# Designing a minibinder against an alphaproteobacterial aldehyde-activating protein

The target is an aldehyde-activating protein from Alphaproteobacteria, or possibly one domain of it.

Target sequence: MTVLQGSCLCGAVEFEFATEELDVTACHCGQCRRWSGHYWAAFSGPREGLSFTGGEDKVGWFKSSDLARRGFCRECGSALFWHGEGIEAYKDRISVGAGAIKGAPPLQLTQHIFVDDKGCYYEIADGLPQKDA

Starting binder sequence: GPEIGSEEFIEEMGRRLRHDVLEMFPPVPPITDPEDYEEFMRRVKRIARRLFEENFKKAGGSVEEAYERAKKELIKEVQKLLIELHERARRRQ

Predicted complex (target, then binder):
């Protein structure tokens, strides 16, 4: 179990995230690219592993579909969380943006998903596994 | 382009359907077992095509109505499949 420290850009939202899963996935889908400004690189773990050390009331939640919501900082707009609240297999899990983690965390990008929706403005050249969806 | 109702049309609509539904699930934690991932994708592909084709036959010529009905049904099927695969993976532990 690794405990990571994270925040939004402005510091209004601060949190800890306890997880054993340190592999980062880059999601190239249209929702992720439009929401975060590029593919969204995230990792996940039990929702109970997320705890706020400041500014929980500053987190805005946008229902991106009937099944999921995206957490962002209402002060600075940082894209922080994805929660599949309507998906039974994932309602007790949460995804956290790898870029929100402070310091030099032991996170590593290991795969790309939804590459069928990859933006036209970049190439994927890291040799990592790519999944169409 | 593919003629409405042709095999190519049904296949393309199935592809669009599964794309739109699966996008509602990102970023889905990866299905870490490669065989489970391949099974998931194979079954979603087959179910999406079947659901669109069935609803297209029922819809009386409205592609949009057929698509929206099939989409609602596919969302339910994907959730069932994810539960099944999650439970199977847990039993391996």
């Amino acid at each position: 179990m690794t405990v990571l420290q994270g925040s939004c850009l402005c510091g209004a939202v601060e949190f800890e995230f306890a997880t054993e899963e340190l592999d980062v996935t880059a999601c190239h889908c249209g929702q992720c690219r439009r929401w975060s400004g590029h593919y969204w690189a995230a990792f996940s773990g039990p929702r109970e592993g997320l705890s706020f050390t400041g500014g929980e009331d500053k987190v805005g939640w946008f229902k991106s579909s009937d099944l999921a919501r995206r957490g962002f900082c209402r002060e600075c707009g940082s894209a922080l969380f994805w929660h599949g609240e309507g998906i039974e297999a994932y309602k007790d899990r949460i995804s956290v943006g790898a870029g929100a983690i402070k310091g030099a965390p032991p996170l590593q990008l290991t795969q790309h998903i939804f590459v069928d929706d990859k933006g036209c403005y970049y190439e994927i050249a890291d040799g990592l596994p790519q999944k169409d969806a | 382009g593919p003629e409405i109702g042709s095999e190519e049309f049904i296949e393309e609509m199935g592809r669009r359907l599964r794309h739109d539904v699966l996008e509602m699930f990102p970023p889905v934690p990866p299905i870490t077992d490669p065989e489970d991932y391949e099974e998931f994708m194979r079954r979603v592909k087959r179910i999406a095509r079947r659901l669109f084709e069935e609803n297209f036959k029922k819809a009386g010529g409205s592609v949009e109505e057929a698509y929206e009905r099939a989409k609602k049904e596919l969302i339910k099927e994907v959730q069932k499949l994810l539960i099944e695969l999650h439970e199977r993976a847990r039993r391996r532990q």

Nothing here is measured in a lab: every structure is a prediction, and each effect is judged by how a computer model rates the interface.

## Round 1

Problem: With the starting binder as the reference, what does T32V do in the loop after helix 1?

Solution: The variant ranks better and becomes the reference. Neither threonine nor valine makes a lasting contact with the target, so contacts do not explain the gain. Exchanging a hydroxyl for a methyl group may affect how the loop settles.

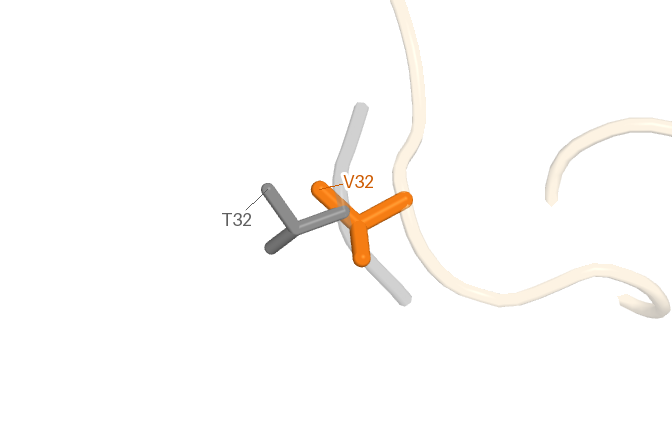
T32V, with no target residue near enough to draw; close-ups show the old side chain in gray, the new in orange and target residues in blue. In every panel, a dashed line is a polar contact in that particular model; the description keeps to bonds found in a majority of the models.

## Round 2

Problem: How does H19K + I75V, in helices 1 and 3, compare with the reference?

Solution: Predicted affinity falls. Lysine trades histidine's hydrogen bond and packing with target D117 for a salt bridge, while valine still touches target L67. Binder E23 also loses its hold on target Q31. The new charge pair apparently fails to make up the losses, though neither replacement is isolated.

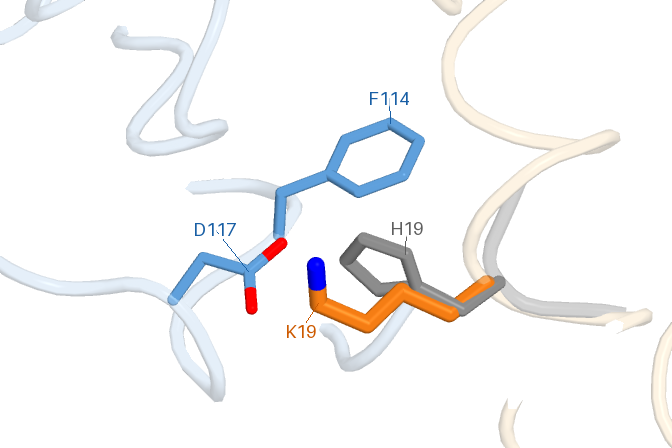
H19K beside target F114 and D117.

## Round 3

Problem: What follows from A59V in helix 2?

Solution: The ranking is about the same, and the reference stands. Neither side chain engages the target consistently, and the site seems to tolerate the extra bulk.

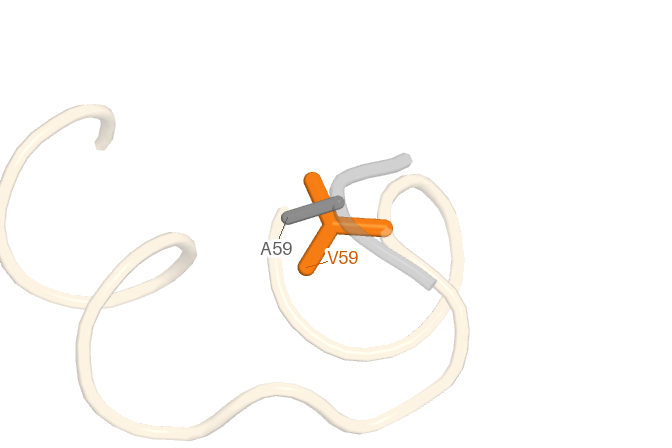
A59V, with no target residue close enough to show.

## Round 4

Problem: What happens with M24W + P27E, in helix 1 and the following loop?

Solution: The pair ranks far worse, with no reliable bound arrangement. In the reference, M24 rests against target S65 and L67, and P27 against target C27, W40 and W82. That largely nonpolar patch probably suits a proline ring better than a carboxylate, but the bulky tryptophan may also contribute.

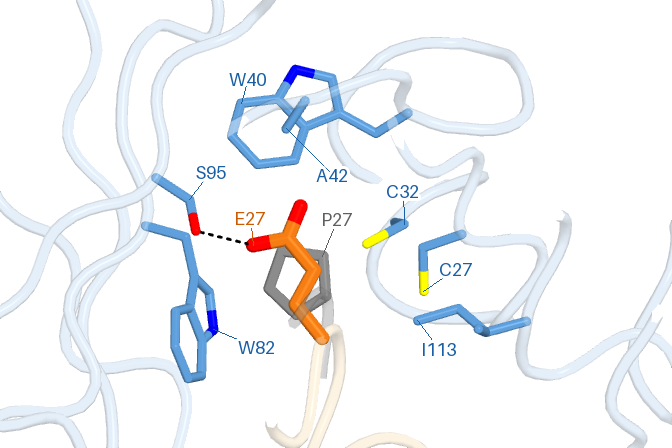
P27E among target C27, C32, W40 and W82.

## Round 5

Problem: H19I + P29E alters helix 1 and the loop. How does it fare?

Solution: Predicted affinity falls sharply, and the binder's placement becomes uncertain. Isoleucine cannot supply histidine's hydrogen bond to target D117. Binder P29 only grazes target Y90, but its ring may brace the loop. Either loss could matter.

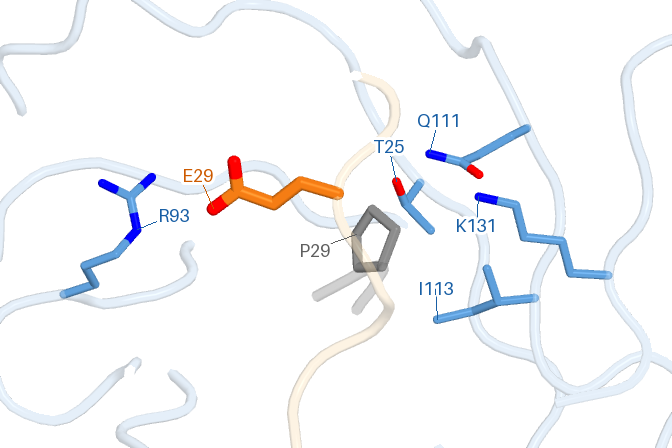
P29E laid onto the earlier design's pose, near target T25, R93, Q111, I113 and K131.

## Round 6

Problem: F25W enlarges an aromatic side chain at the end of helix 1. What is the effect?

Solution: The variant is predicted to bind more weakly. Tryptophan retains phenylalanine's contacts with target L67 and I87 and also reaches Y90, but binder Q79 loses its hydrogen bond to the backbone of target E88. The larger ring may nudge helix 3 out of position.

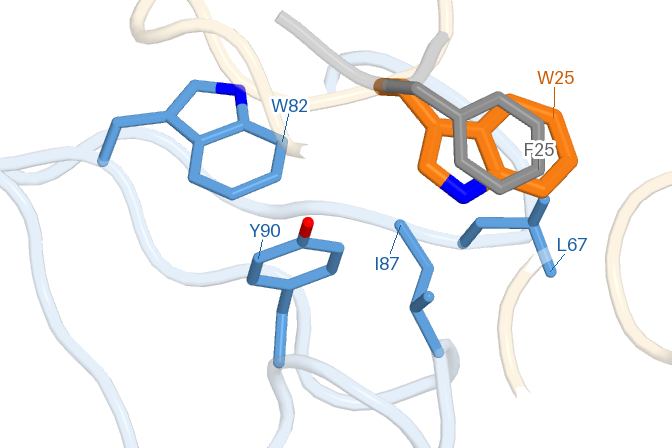
F25W with target L67, W82, I87 and Y90.

## Round 7

Problem: How does helix 3 respond to I75Y?

Solution: This replacement ranks far worse and leaves no trustworthy model of the complex. Isoleucine lies against target L67, a natural pairing of aliphatic groups. Tyrosine's long, rigid, polar-tipped side chain probably fits that space poorly.

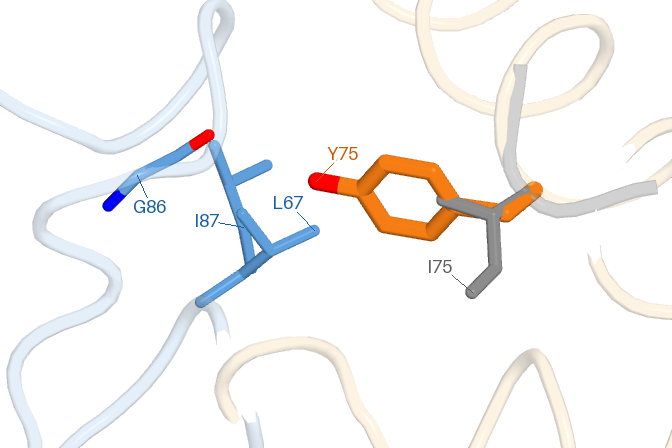
I75Y near target L67, G86 and I87.

## Round 8

Problem: What does L22I + M41V do in helices 1 and 2?

Solution: The pair is expected to reduce affinity greatly, and no dependable docking emerges. In the reference, L22 meets target F114 and M41 meets target A133. Both new residues branch next to the backbone, which helices tend to disfavor, and valine has less reach. Their separate effects are unknown.

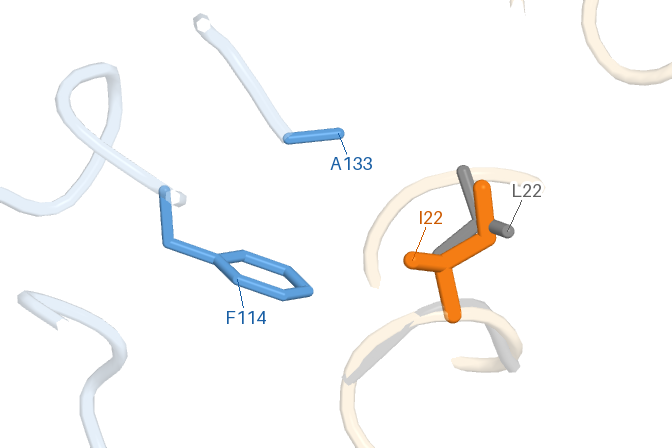
L22I beside target F114 and A133.

## Round 9

Problem: Where does P27D + I83V, in the loop and helix 3, rank?

Solution: It ranks worse than the reference. Aspartate gives up proline's contacts with target C27, W40 and W82 and merely brushes Y90. Valine still touches target E88, while binder M24 loses target S65 and binder I75 loses target L67. Together with round 4, this suggests that the tryptophan patch disfavors an acid, though both rounds include another replacement.

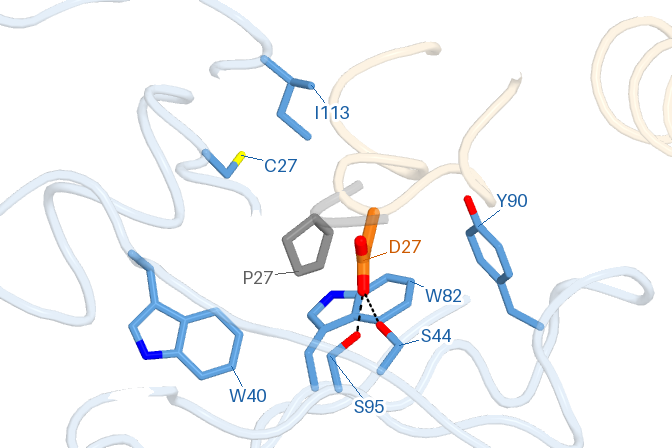
P27D with target C27, W40, W82 and Y90.

## Round 10

Problem: What comes of P29T + Q79H, also in the loop and helix 3?

Solution: The variant is predicted to bind worse. Threonine sits more firmly against target Y90 than proline does, and binder H19 picks up target F114. However, histidine at 79 keeps only the contact with target I87, losing glutamine's hydrogen bonds to the backbone of G86 and E88. Binder I75 also leaves target L67. The lost bonds or a looser loop could be responsible.

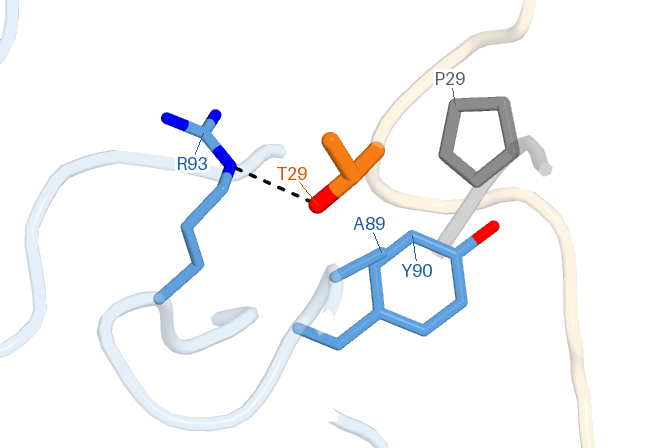
P29T near target A89, Y90 and R93, with the old binder laid onto the new pose.

## Round 11

Problem: I75M + I83H places both replacements in helix 3. What is the result?

Solution: Predicted affinity drops. Methionine loses isoleucine's contact with target L67 and only skims D66, while histidine at 83 makes little of the former contact with target E88. Binder M24 comes away from L67 too. The branched isoleucines seem to seat this helix better, though their roles cannot be separated.

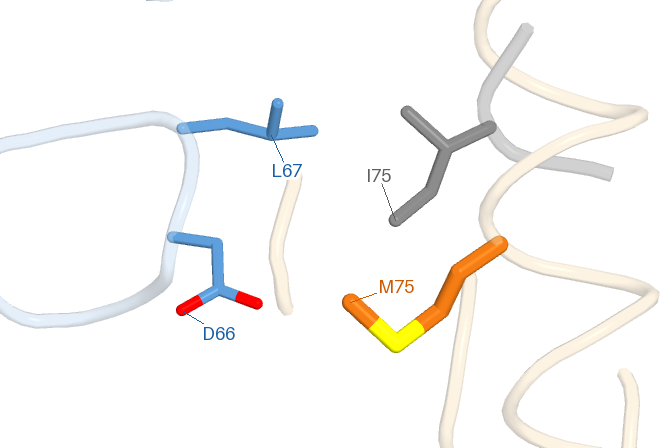
I75M beside target D66 and L67.

## Round 12

Problem: How does E23V + Q79H, in helices 1 and 3, perform?

Solution: The pair ranks worse. Valine stays against target C29 and F114 and removes a negative charge near target D117. It also forfeits glutamate's packing on target Q31 and its hydrogen bonds to the backbone of G30 and Q31. Histidine again lacks Q79's hydrogen bonds, and binder I75 again loses target L67, although binder L22 gains target A133. The lost bonds plausibly outweigh any relief from charge repulsion.

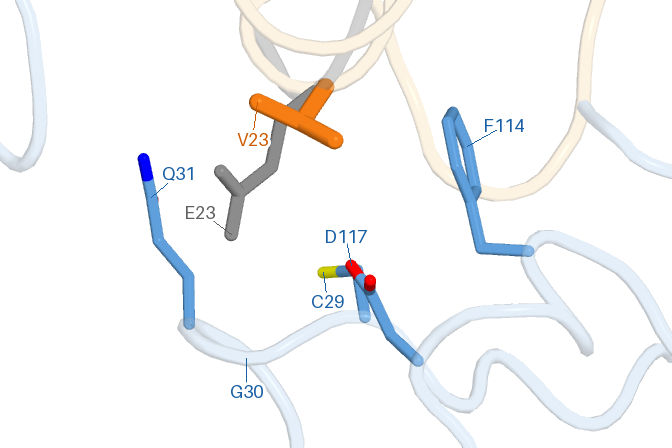
E23V with target C29, G30, Q31, F114 and D117.

## Round 13

Problem: What is the effect of L22F + E23D, at neighboring positions in helix 1?

Solution: The variant is predicted to bind far more weakly. Phenylalanine keeps target F114 and adds A133, and binder P30 reaches target I113. Aspartate still touches and hydrogen-bonds to target Q31, but loses C29, F114 and the bond to G30 while remaining near the like-charged D117. It may be too short for glutamate's job, though the larger ring at 22 could also distort the fit.

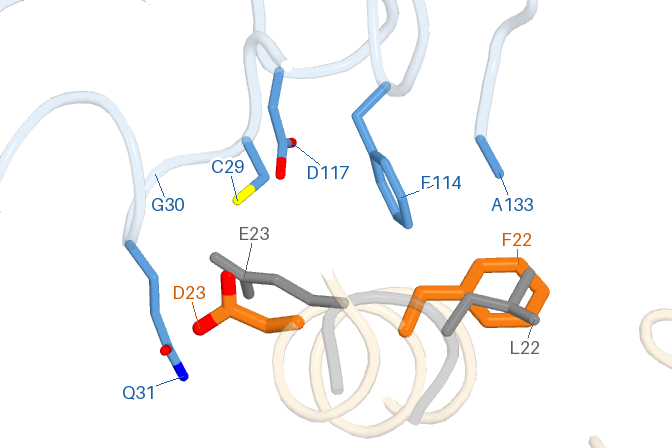
L22F + E23D near target C29, G30, Q31, F114, D117 and A133.

## Round 14

Problem: Y37D puts an acid in helix 2. How does the design respond?

Solution: Predicted affinity is essentially unchanged, so the reference stays. Aspartate maintains tyrosine's contact with target K131 and adds a salt bridge to it, while binder E23 loses target F114. The changes may cancel, or the charge pair may be worth little in competition with water.

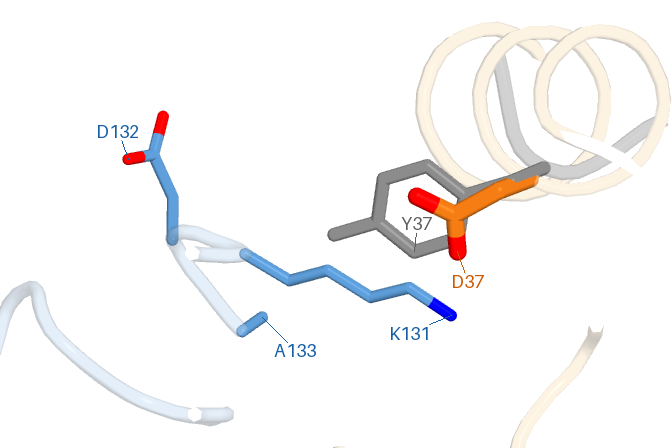
Y37D with target K131, D132 and A133.

## Round 15

Problem: What does P26A + A59V, in the loop and helix 2, do?

Solution: It ranks far better, and both replacements enter the reference. Alanine preserves proline's backbone hydrogen bond to target W82 and its contact with F114, but no longer touches target C27. Binder P30 gains target A133, and binder E23 moves away from target F114 and the like-charged D117.

V59 remains out of contact and is neutral alone in round 3, so P26A is the likely source of the gain. Removing the ring may let the loop seat more comfortably.

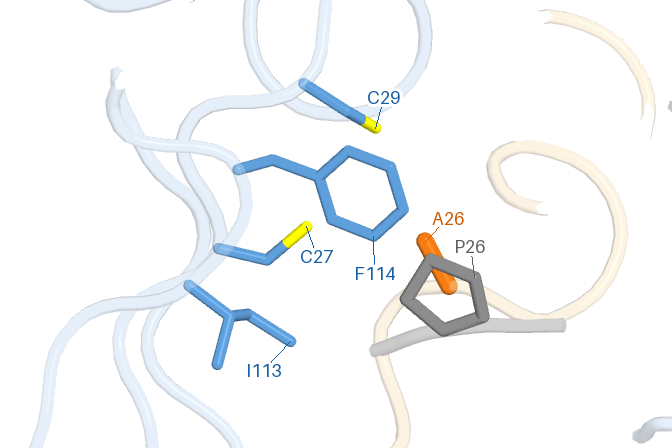
P26A near target C27, C29, I113 and F114.

## Round 16

Problem: How does P29T + Y37L, in the loop and helix 2, compare with the updated reference?

Solution: Predicted affinity falls steeply. Binder P29 now rests on target T25 and I113, whereas threonine only glances off target Y90 and Q111. Leucine keeps target K131 but cannot make tyrosine's hydrogen bond to the backbone of A133. Binder P30 shifts from target A133 to Y90, and binder E23 again approaches target D117. The loop appears displaced, although either replacement could drive the decline.

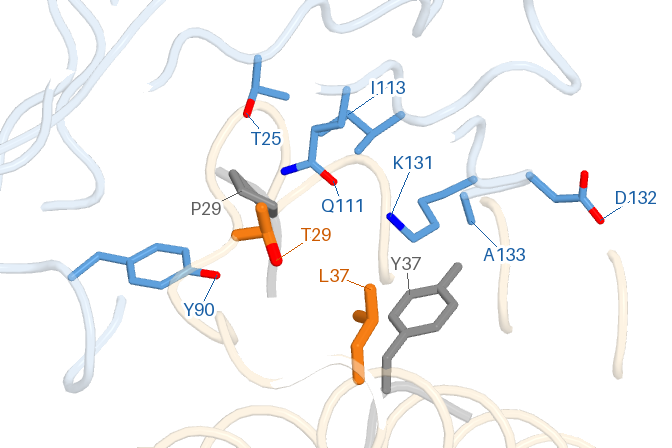
P29T + Y37L with target T25, Y90, Q111, I113, K131 and A133.

## Round 17

Problem: What follows from M41L in helix 2?

Solution: The replacement is expected to enhance affinity and is carried forward. Leucine, like methionine, lies against target A133. Binder R18 gains a salt bridge to target D132, and binder E23 regains target F114, though it sits near D117 again and binder P30 loses A133. Leucine suits helices and is less flexible than methionine, so it may steady this end of the target chain.

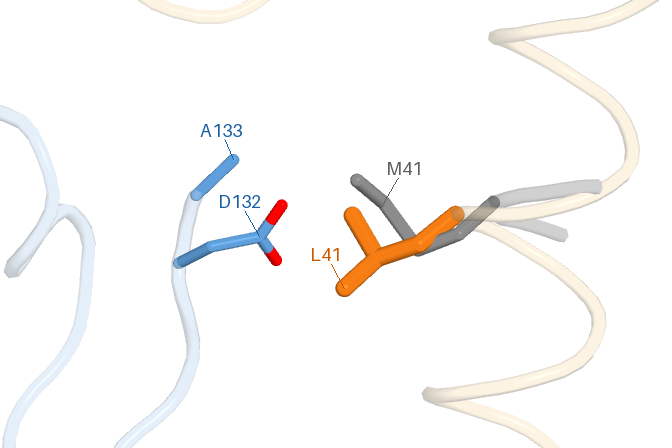
M41L beside target D132 and A133.

## Round 18

Problem: P27F puts an aromatic ring in the loop. How does it rank?

Solution: It ranks far worse, leaving the reference in place. Phenylalanine keeps proline's contacts with target C27, C32, W40 and W82 and adds T25, A42 and S95. Binder P29 gains target Y90 and R93, and binder H86 hydrogen-bonds to Y90. Yet binder R18 loses its salt bridge, E23 its bond to target G30, and F25 its contact with target Y90. The large ring probably shifts the binder, suggesting that proline's compact shape matters as well as its nonpolar character.

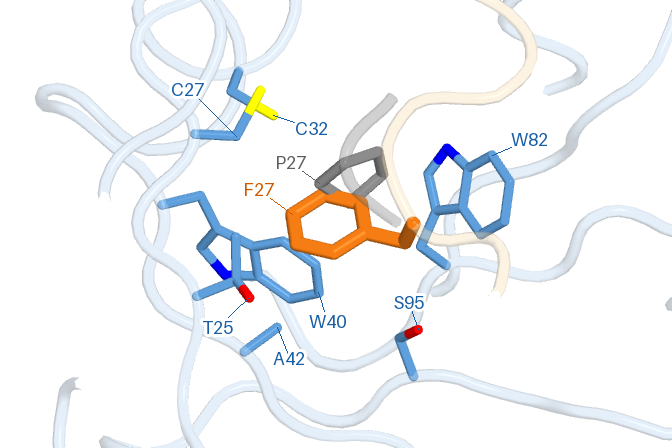
P27F among target T25, C27, C32, W40, A42, W82 and S95.

## The best design

The best design is the round 17 variant, carrying P26A + T32V + M41L + A59V. It ranks far better than the start, and its interface is predicted with confidence.

Final binder sequence: GPEIGSEEFIEEMGRRLRHDVLEMFAPVPPIVDPEDYEEFLRRVKRIARRLFEENFKKVGGSVEEAYERAKKELIKEVQKLLIELHERARRRQ

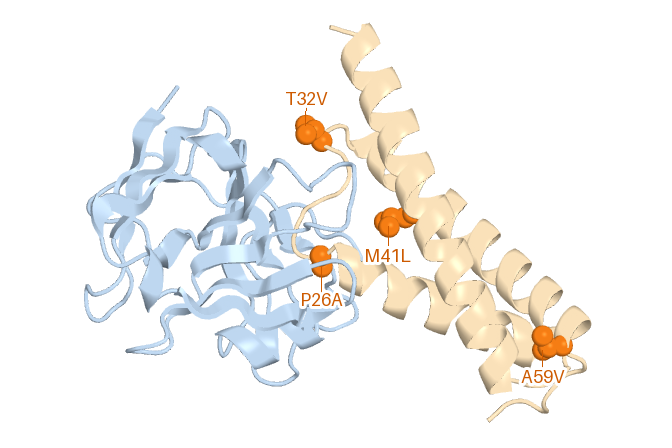
The final complex, with the target in pale blue, the binder in pale orange and side chains that differ from the start as orange spheres.

## What this target wants from a binder

The predictions favor a compact, nonpolar loop against the target's tryptophan patch. Binder P27 fits target C27, C32, W40 and W82, with V28 on target W82 and Y90, and P29 on target T25 and I113. Position 26 appears to prefer a small alanine, with its backbone bonded to target W82. Valine is favored at 32, away from the target.

Around the loop, the models favor nonpolar side chains of the right size: binder M24, F25 and I75 on target L67, binder L22 on target F114, and binder L41 on target A133. Binder L82 and I83 cover target A89.

Polar anchors appear to need the right reach. Binder E23 bonds to the backbone of target G30 and Q31, binder Q79 to that of target G86 and E88, and binder H19 to target D117. Binder R18 pairs with target D132, while position 37 accepted tyrosine or aspartate beside target K131 when the two were compared. Support for keeping H19, L22, E23, M24, P29, Q79 and I83 comes from paired replacements and is less certain.

The predictions argue most directly against tryptophan at binder position 25, phenylalanine at 27 and tyrosine at 75, and more tentatively against acids at 27 or 29. Extra contacts or a new salt bridge are not enough in these models, which tend to favor replacements that leave the existing hydrogen bonds intact.